# Designing a minibinder for a DUF3006 protein

The surface this binder covers is a set of largely nonpolar strands, bordered by an N-terminal helix and by loops bearing charged side chains. It belongs to the target, a DUF3006 domain-containing protein from a Clostridiales bacterium. Every structure and binding effect described here is a computational prediction, not a measurement.

Target sequence: MIDRFLSYSLRWACPIKLVYLQDGQMKTGNITVVSLGEDSFEYTTARKKTPQTMQVADVLAASYARGDDGDTLKKERQAQEKETDEG

Starting binder, 92 residues: NNKKKKKKKKERRLAKQGIRIIEEEGEKVLKGDEQSAIFLFALLIVGEKLAKQLKSKKLKKTVRRTRESLRGYPIPPEYYPYVASNLPINLN

Co-folded model of the target and the binder:
Amino acid sequence: MIDRFLSYSLRWACPIKLVYLQDGQMKTGNITVVSLGEDSFEYTTARKKTPQTMQVADVLAASYARGDDGDTLKKERQAQEKETDEG
Amino acid sequence: NNKKKKKKKKERRLAKQGIRIIEEEGEKVLKGDEQSAIFLFALLIVGEKLAKQLKSKKLKKTVRRTRESLRGYPIPPEYYPYVASNLPINLN
């Protein structure tokens, strides 16, 4: 489910790794989603901070970026906040 | 005719690119870059589906060979849901 990774990147402002088509070429790379539309999304990369647009249909696969275990660390932080008592 | 010839050229190019990308990421994993393995699994999912769509025996062999070389690699099952694919692709 590509939408899961796009939403994840948007929600946490963090990179995800894609396999995608651009100008008829298959490419891979890390991107960070900055806005998510119905059929397209805007993203930035480490090299280009100006938002670019990609069609969702052009994304062939997605995974979390290097060293990112997705929701696991975020869930652990949330659980720690619940266990923390004031006082 | 020209449309069909253009489509065949795109298909051949995409199959070659898929092979190269899988082989390059596979080399990283074989050299001990364990963190590349998760993305390599995403590439193998794409590669398998793409090989079927493009009817590429070469890409199919690359996917199979790479999967065999990872057979003893300890990828935790919880990483499998991290990958997704958007296939078949529109080559028009």

Each design adds mutations to the baseline, the best binder so far.

## P74S and A84I

Is the P74S/A84I design predicted to bind more tightly than the starting binder? Yes, more tightly, and it becomes the baseline.

In a binder loop, Ala84 rests against target Ile2, whereas Ile84 lies against target Leu60 and forms a backbone-to-backbone hydrogen bond with it. Binder Glu78, Tyr79 and Tyr82 gain contacts with target Arg4, Gly70 and Ala61, respectively. Loop position 74 makes no lasting contact either way, but the two mutations' effects cannot be separated.

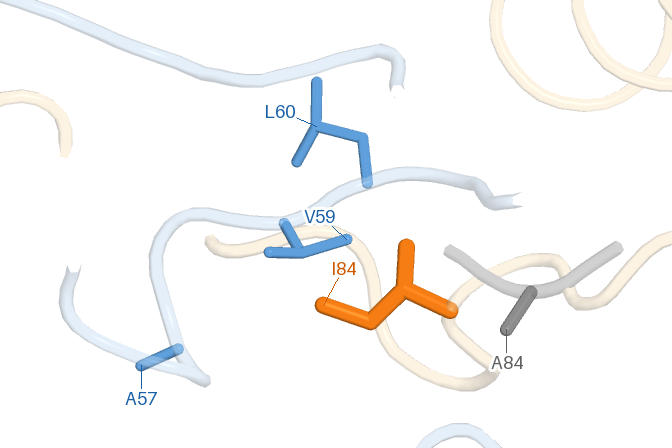
A84I near target Ala57, Val59 and Leu60, with the old side chain in gray overlaid on the new pose, the new one orange and target residues blue. Dashes in these pictures mark polar contacts in a single prediction; the discussion ignores those that don't recur across predictions.

## L50K and I84P

Would L50K with I84P hurt the binder's grip? Yes, predicted binding weakens greatly, and the baseline stays.

No reliable pose emerges. Binder Leu50, in the second helix, only grazes target Met26 in the baseline. Proline lacks a backbone NH and might disrupt position 84's pairing with target Leu60, though the new lysine could also contribute.

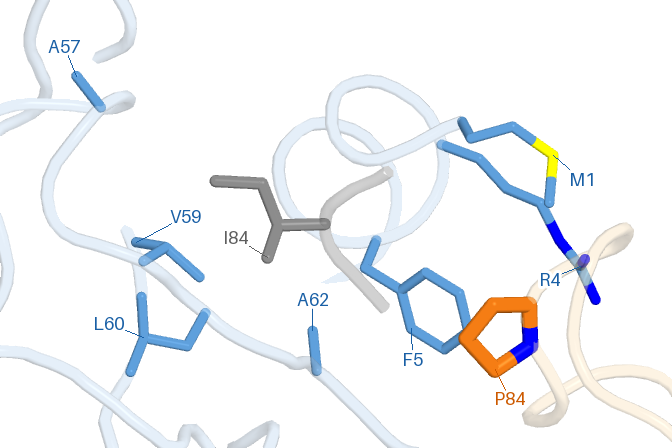
I84P overlaid on the earlier pose, near target residues including Val59, Leu60 and Ala62.

## I21D and Y79L

Might I21D with Y79L be expected to bind more poorly? Yes, far more poorly, so the pair is dropped.

The binder adopts a different pose. Its first-helix Ile21 lies against target Met26 and Thr28, while Asp21 instead forms a salt bridge with target Lys17. Binder Leu79 loses the tyrosine's contacts with target Asp69 and Gly70.

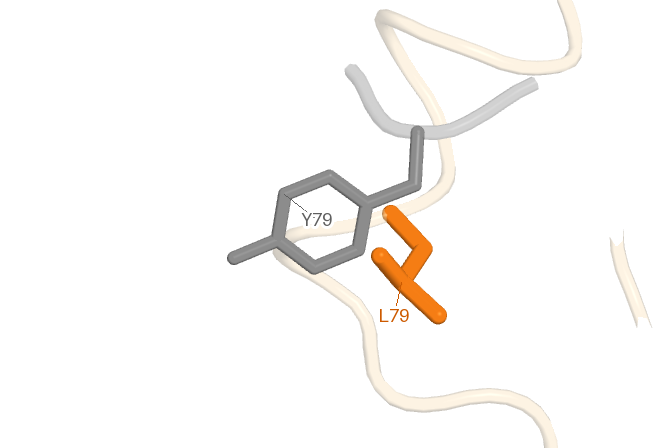
Y79L, with the old binder overlaid on the new pose and no target residue close enough to draw.

## Y79L

Is Y79L alone favourable or unfavourable for predicted binding? Favourable, and it joins the baseline.

Binder Tyr79 touches target Asp69 and Gly70 and hydrogen-bonds to the Asp69 backbone. Leucine gives up that bond and nestles against target Tyr64 and Asp69, where nonpolar packing may be worth more. This suggests that the previous loss involves Asp21, a charge placed on a hydrophobic contact.

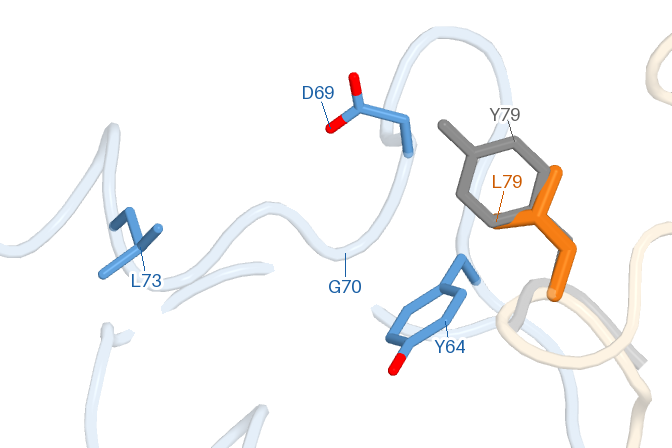
Y79L beside target Tyr64, Asp69, Gly70 and Leu73.

## L14I, I21M and I45S

Compared with the baseline, do L14I, I21M and I45S improve modelled binding? Yes, and all three are carried forward.

Binder Met21, long and flexible, spans target Met26, Lys27 and Thr28, adding Lys27 to isoleucine's reach. Binder Ile14 merely brushes the surface where leucine sat against target Gln25 and Met26, and position 45 stays out of contact. Binder Arg13 gains a hydrogen bond to the target's Gly24 backbone, and Leu50 settles onto target Met26. No single mutation can take the credit.

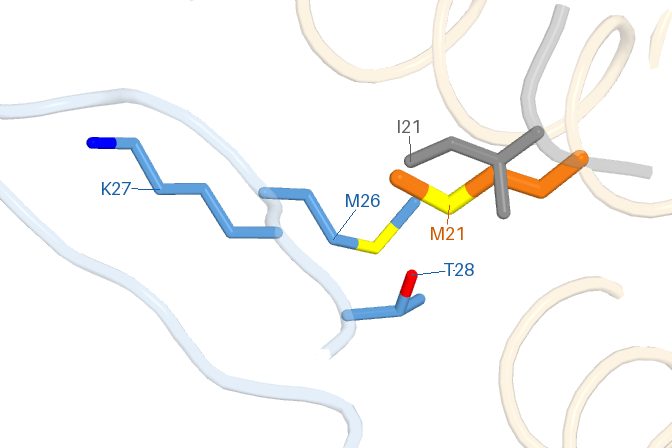
I21M beside target Met26, Lys27 and Thr28.

## K16E, I84K and S85K

Does the K16E/I84K/S85K design bind more tightly in the prediction? No, far less tightly, and it is discarded.

The complex has no dependable pose to interpret. Of these binder positions, only 84 has steady baseline contact, with target Leu60. Adjacent lysines might unsettle that loop, but the cause remains open.

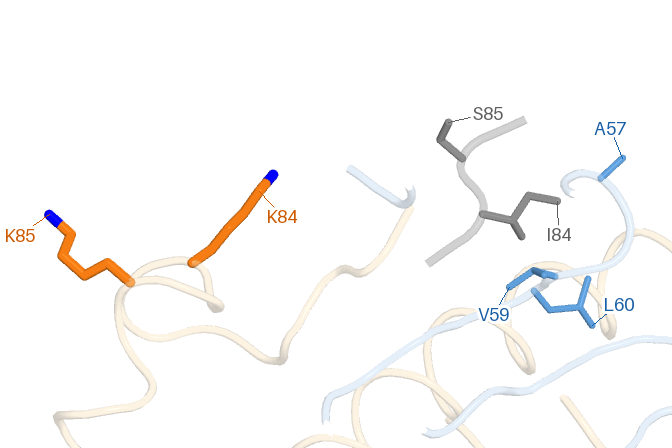
I84K and S85K overlaid on the earlier pose, near target Ala57, Val59 and Leu60.

## E25P

Would E25P loosen the binder's hold? Yes, it is predicted to weaken binding severely, so glutamate stays.

Binder Glu25 only skims target Lys17, yet with proline the binder cannot be placed reliably. The position lies in the first helix, so proline probably damages the structure that supports the interface.

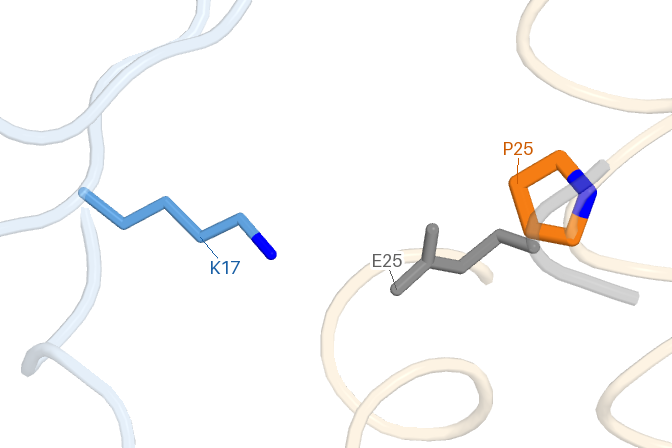
E25P near target Lys17.

## D33E, E78M and L79I

Should we expect poorer binding from D33E, E78M and L79I? Yes, much poorer, and none is kept.

All three binder loop positions lose their partners: Asp33's salt bridge to target Arg66, Glu78's backbone hydrogen bond to target Arg4, and Leu79's packing against target Tyr64 and Asp69. New contacts from binder Val83 to target Met1 and Ile2 apparently do not compensate.

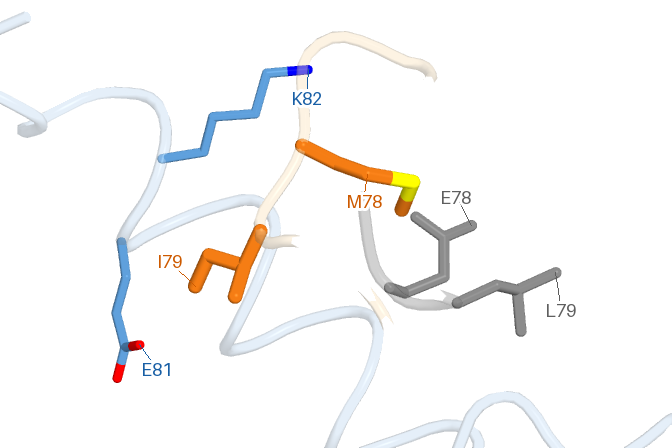
L79I and E78M near target Glu81 and Lys82, with the old binder overlaid on the new pose.

## K10E, Q17T and Q35W

Are K10E, Q17T and Q35W together favourable or unfavourable? Strongly unfavourable for predicted binding, so the baseline stands.

Binder position 10 leaves target Gly24, and Thr17 touches target Met26 without glutamine's hydrogen bond to its backbone. In the second helix, Trp35 keeps contact with target Arg66 and adds Ala65. Binder Tyr82, however, slips off target Ala61 and Ala62, suggesting a wider disturbance.

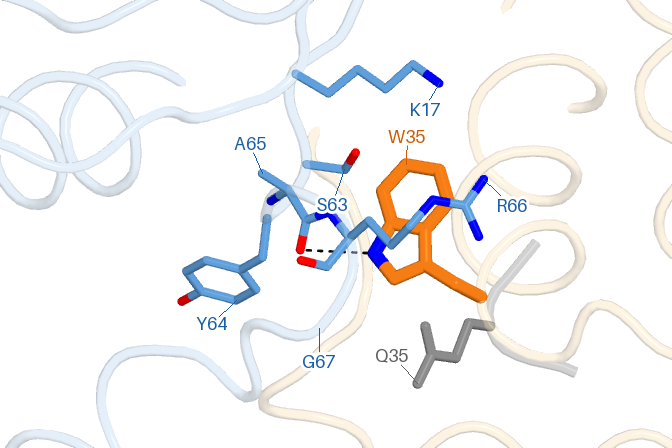
Q35W among target residues including Lys17, Ala65 and Arg66.

## E11I and I84K

Against the baseline, does E11I with I84K improve computed binding? No, it declines, and both are left behind.

Binder Lys84 preserves the interactions with target Leu60 and adds a hydrogen bond to the target's Ala57 backbone. Binder position 11 has no steady contact, and Ile89 replaces Leu91 against target Leu21. These contacts do not explain the decline.

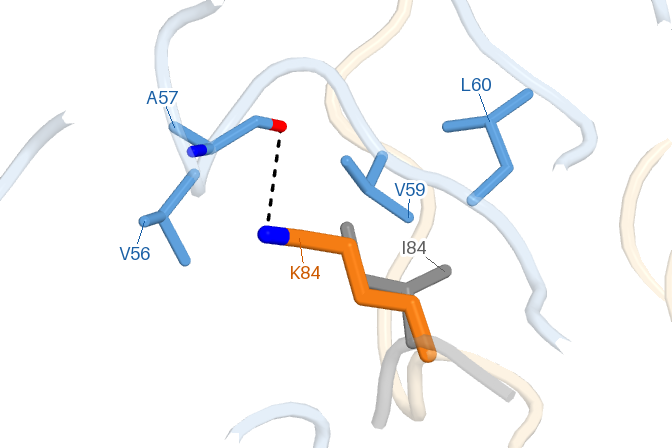
I84K near target Val56, Ala57, Val59 and Leu60.

## I38P and I84K

Is I38P with I84K predicted to bind more tightly? No, about as tightly, and the baseline is unchanged.

Binder Lys84 again engages target Ala57 and Leu60, while second-helix position 38 grazes target Ser63 before and after. Lysine at 84 can evidently be tolerated, so its effect seems to depend on the accompanying mutations.

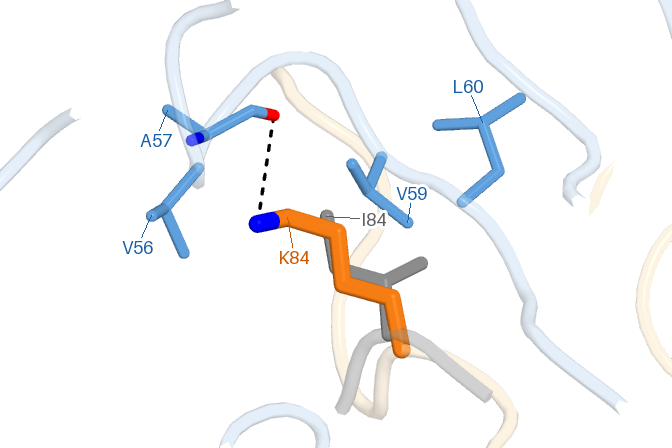
I84K beside target Val56, Ala57, Val59 and Leu60.

## Q35E

Would Q35E hurt the binder's grip? No, predicted binding holds steady, and glutamine is retained.

Binder Glu35 stays against target Arg66, adding a salt bridge to it and a hydrogen bond to the target's Gly67 backbone. The cost of stripping water from charged groups may offset these bonds.

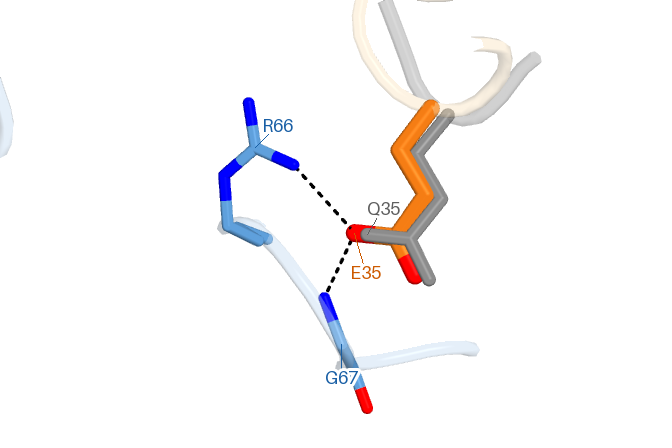
Q35E beside target Arg66 and Gly67.

## K60E

Might K60E be expected to bind more poorly? No, binding should be similar, and the baseline stays.

Neither residue at this position in the binder's third helix has a lasting target contact, which probably explains why reversing the charge matters so little.

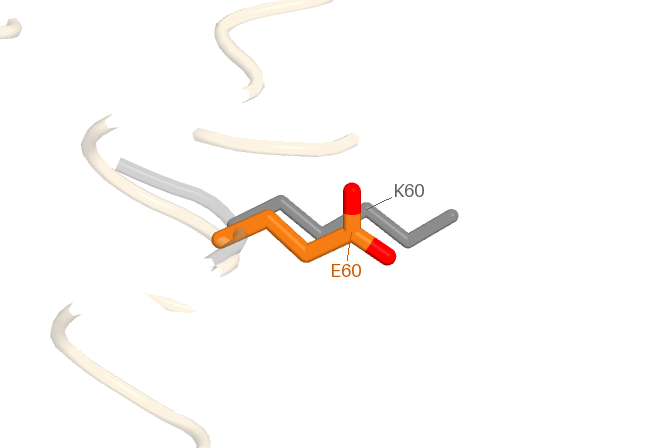
K60E, with no target residue close enough to draw.

## D33W, E78I and Y82W

Do D33W, E78I and Y82W help or harm predicted binding? They harm it greatly and are dropped.

Binder Tyr82 sits among target Met1, Ile2, Phe5, Ala61 and Ala62, pairing backbones with Ala62. Trp82 reaches only target Ser63, perhaps being too bulky for that niche. The salt bridge to target Arg66 and the hydrogen bond to target Arg4 also vanish, so the blame may be shared.

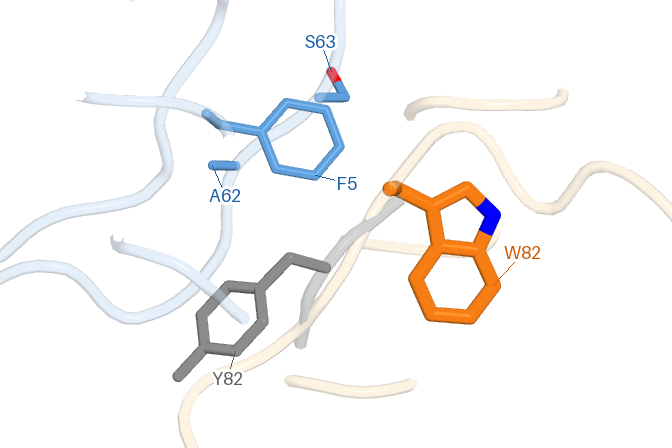
Y82W near target Phe5, Ala62 and Ser63, with the old binder overlaid on the new pose.

## R13L, Q35H and F39E

Relative to the baseline, do R13L, Q35H and F39E improve binding? No, modelled binding declines, and none is adopted.

In the binder's second helix, Phe39 covers target Lys17, Leu18, Val19 and Thr28. Glu39 makes a salt bridge with Lys17 and a hydrogen bond with Thr28 but abandons the hydrophobic pair, plausibly a poor trade. Binder Leu13 also loses arginine's bond to target Gly24, while His35 stays against target Arg66.

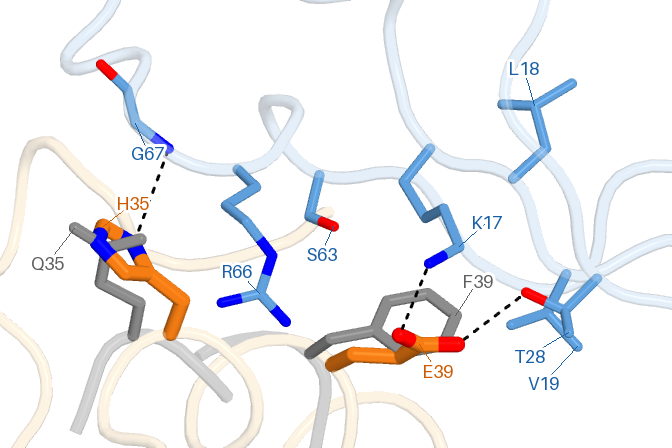
F39E and Q35H among target residues including Lys17, Val19, Thr28 and Arg66.

## L79W, I84F and I89L

Does the L79W/I84F/I89L design bind more tightly? No, it is predicted to bind far less tightly and is set aside.

Binder Trp79 still meets target Tyr64 and Asp69, and both Phe84 and Leu89 touch target Leu60. Yet binder Phe39 loses target Leu18, and Tyr82 loses target Ala61 and Ala62. The larger rings may pry neighbouring contacts apart.

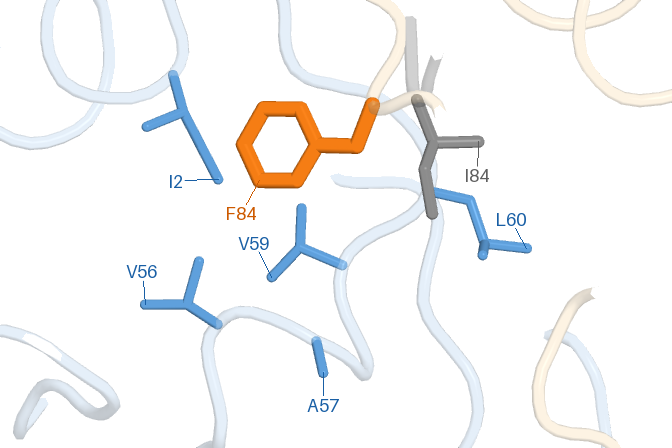
I84F near target Ile2, Val56, Ala57, Val59 and Leu60.

## Q17S

Would Q17S weaken the binder's hold? Yes, weaker binding is predicted, so glutamine remains.

From the first helix, binder Gln17 leans on target Gln25 and hydrogen-bonds to the target's Met26 backbone. Serine scarcely reaches Met26. With no other mutation involved, glutamine's length and hydrogen bond are the likely assets.

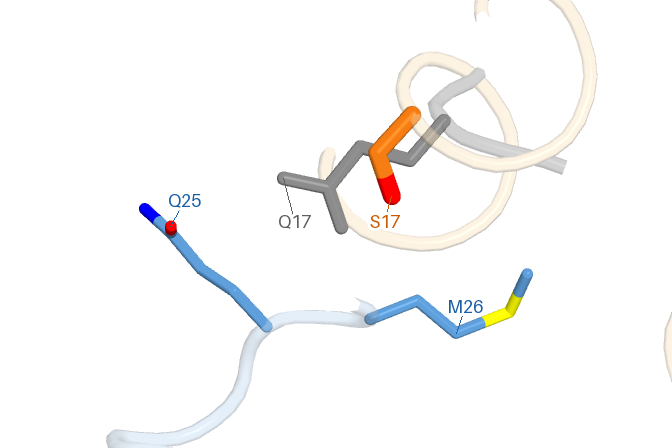
Q17S beside target Gln25 and Met26.

## M21E and D33W

Might M21E with D33W bind more poorly? Yes, far poorer binding is expected, and neither is kept.

No trustworthy pose results. Glutamate would put a charge where binder Met21 covers target Met26 through Thr28, and tryptophan cannot replace binder Asp33's salt bridge to target Arg66. Either could be responsible.

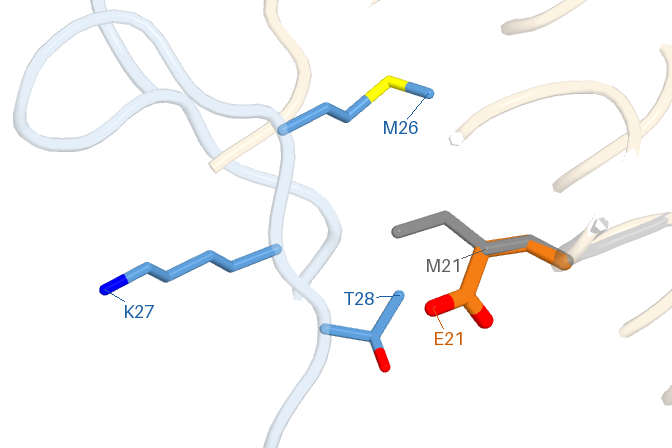
M21E overlaid on the earlier pose, near target Met26, Lys27 and Thr28.

## Y82F

Is Y82F favourable or unfavourable for binding? Neither; it looks neutral in the prediction, and tyrosine stays.

Binder Phe82 keeps the contacts with target Met1, Ile2, Phe5, Ala61 and Ala62, including the backbone bond. The hydroxyl therefore appears dispensable.

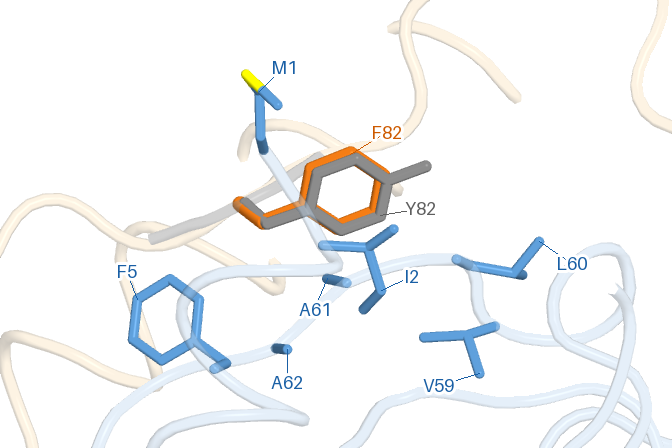
Y82F among target residues including Met1, Ile2, Phe5, Ala61 and Ala62.

## What this target wants

The best design carries L14I, I21M, I45S, P74S, Y79L and A84I. It is predicted to bind far better than the starting binder, with a confidently modelled interface.

Final sequence: NNKKKKKKKKERRIAKQGIRMIEEEGEKVLKGDEQSAIFLFALLSVGEKLAKQLKSKKLKKTVRRTRESLRGYSIPPELYPYVISNLPINLN

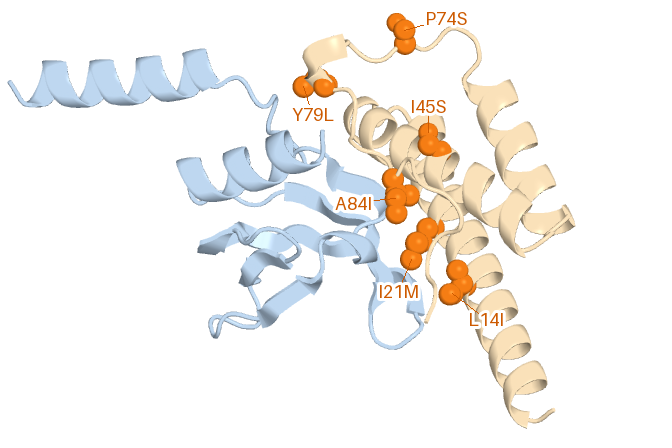
The final complex, with the target pale blue, the binder pale orange and mutated side chains as orange spheres.

The predictions favor nonpolar binder side chains along the target's strands: methionine at 21 over Met26 through Thr28, phenylalanine at 39 over Leu18 and Val19, and isoleucine at 84 pairing backbones with Leu60, although lysine can serve there in some combinations. In the binder's loop, they favor leucine at 79 against target Tyr64, and tyrosine or phenylalanine at 82 beside the target's N-terminal helix.

Among polar contacts, they favor binder Gln17 reaching the target's Met26 backbone and, on evidence from combined mutations only, binder Asp33 pairing with target Arg66. An extra salt bridge from binder position 35 brings no clear predicted gain.

The clearest thing to avoid in the binder is proline at 25. Designs with acidic residues at 21 or 39, tryptophan at 33, 79 or 82, or proline or phenylalanine at 84 also fare worse in the predictions, though each of these comes with other mutations.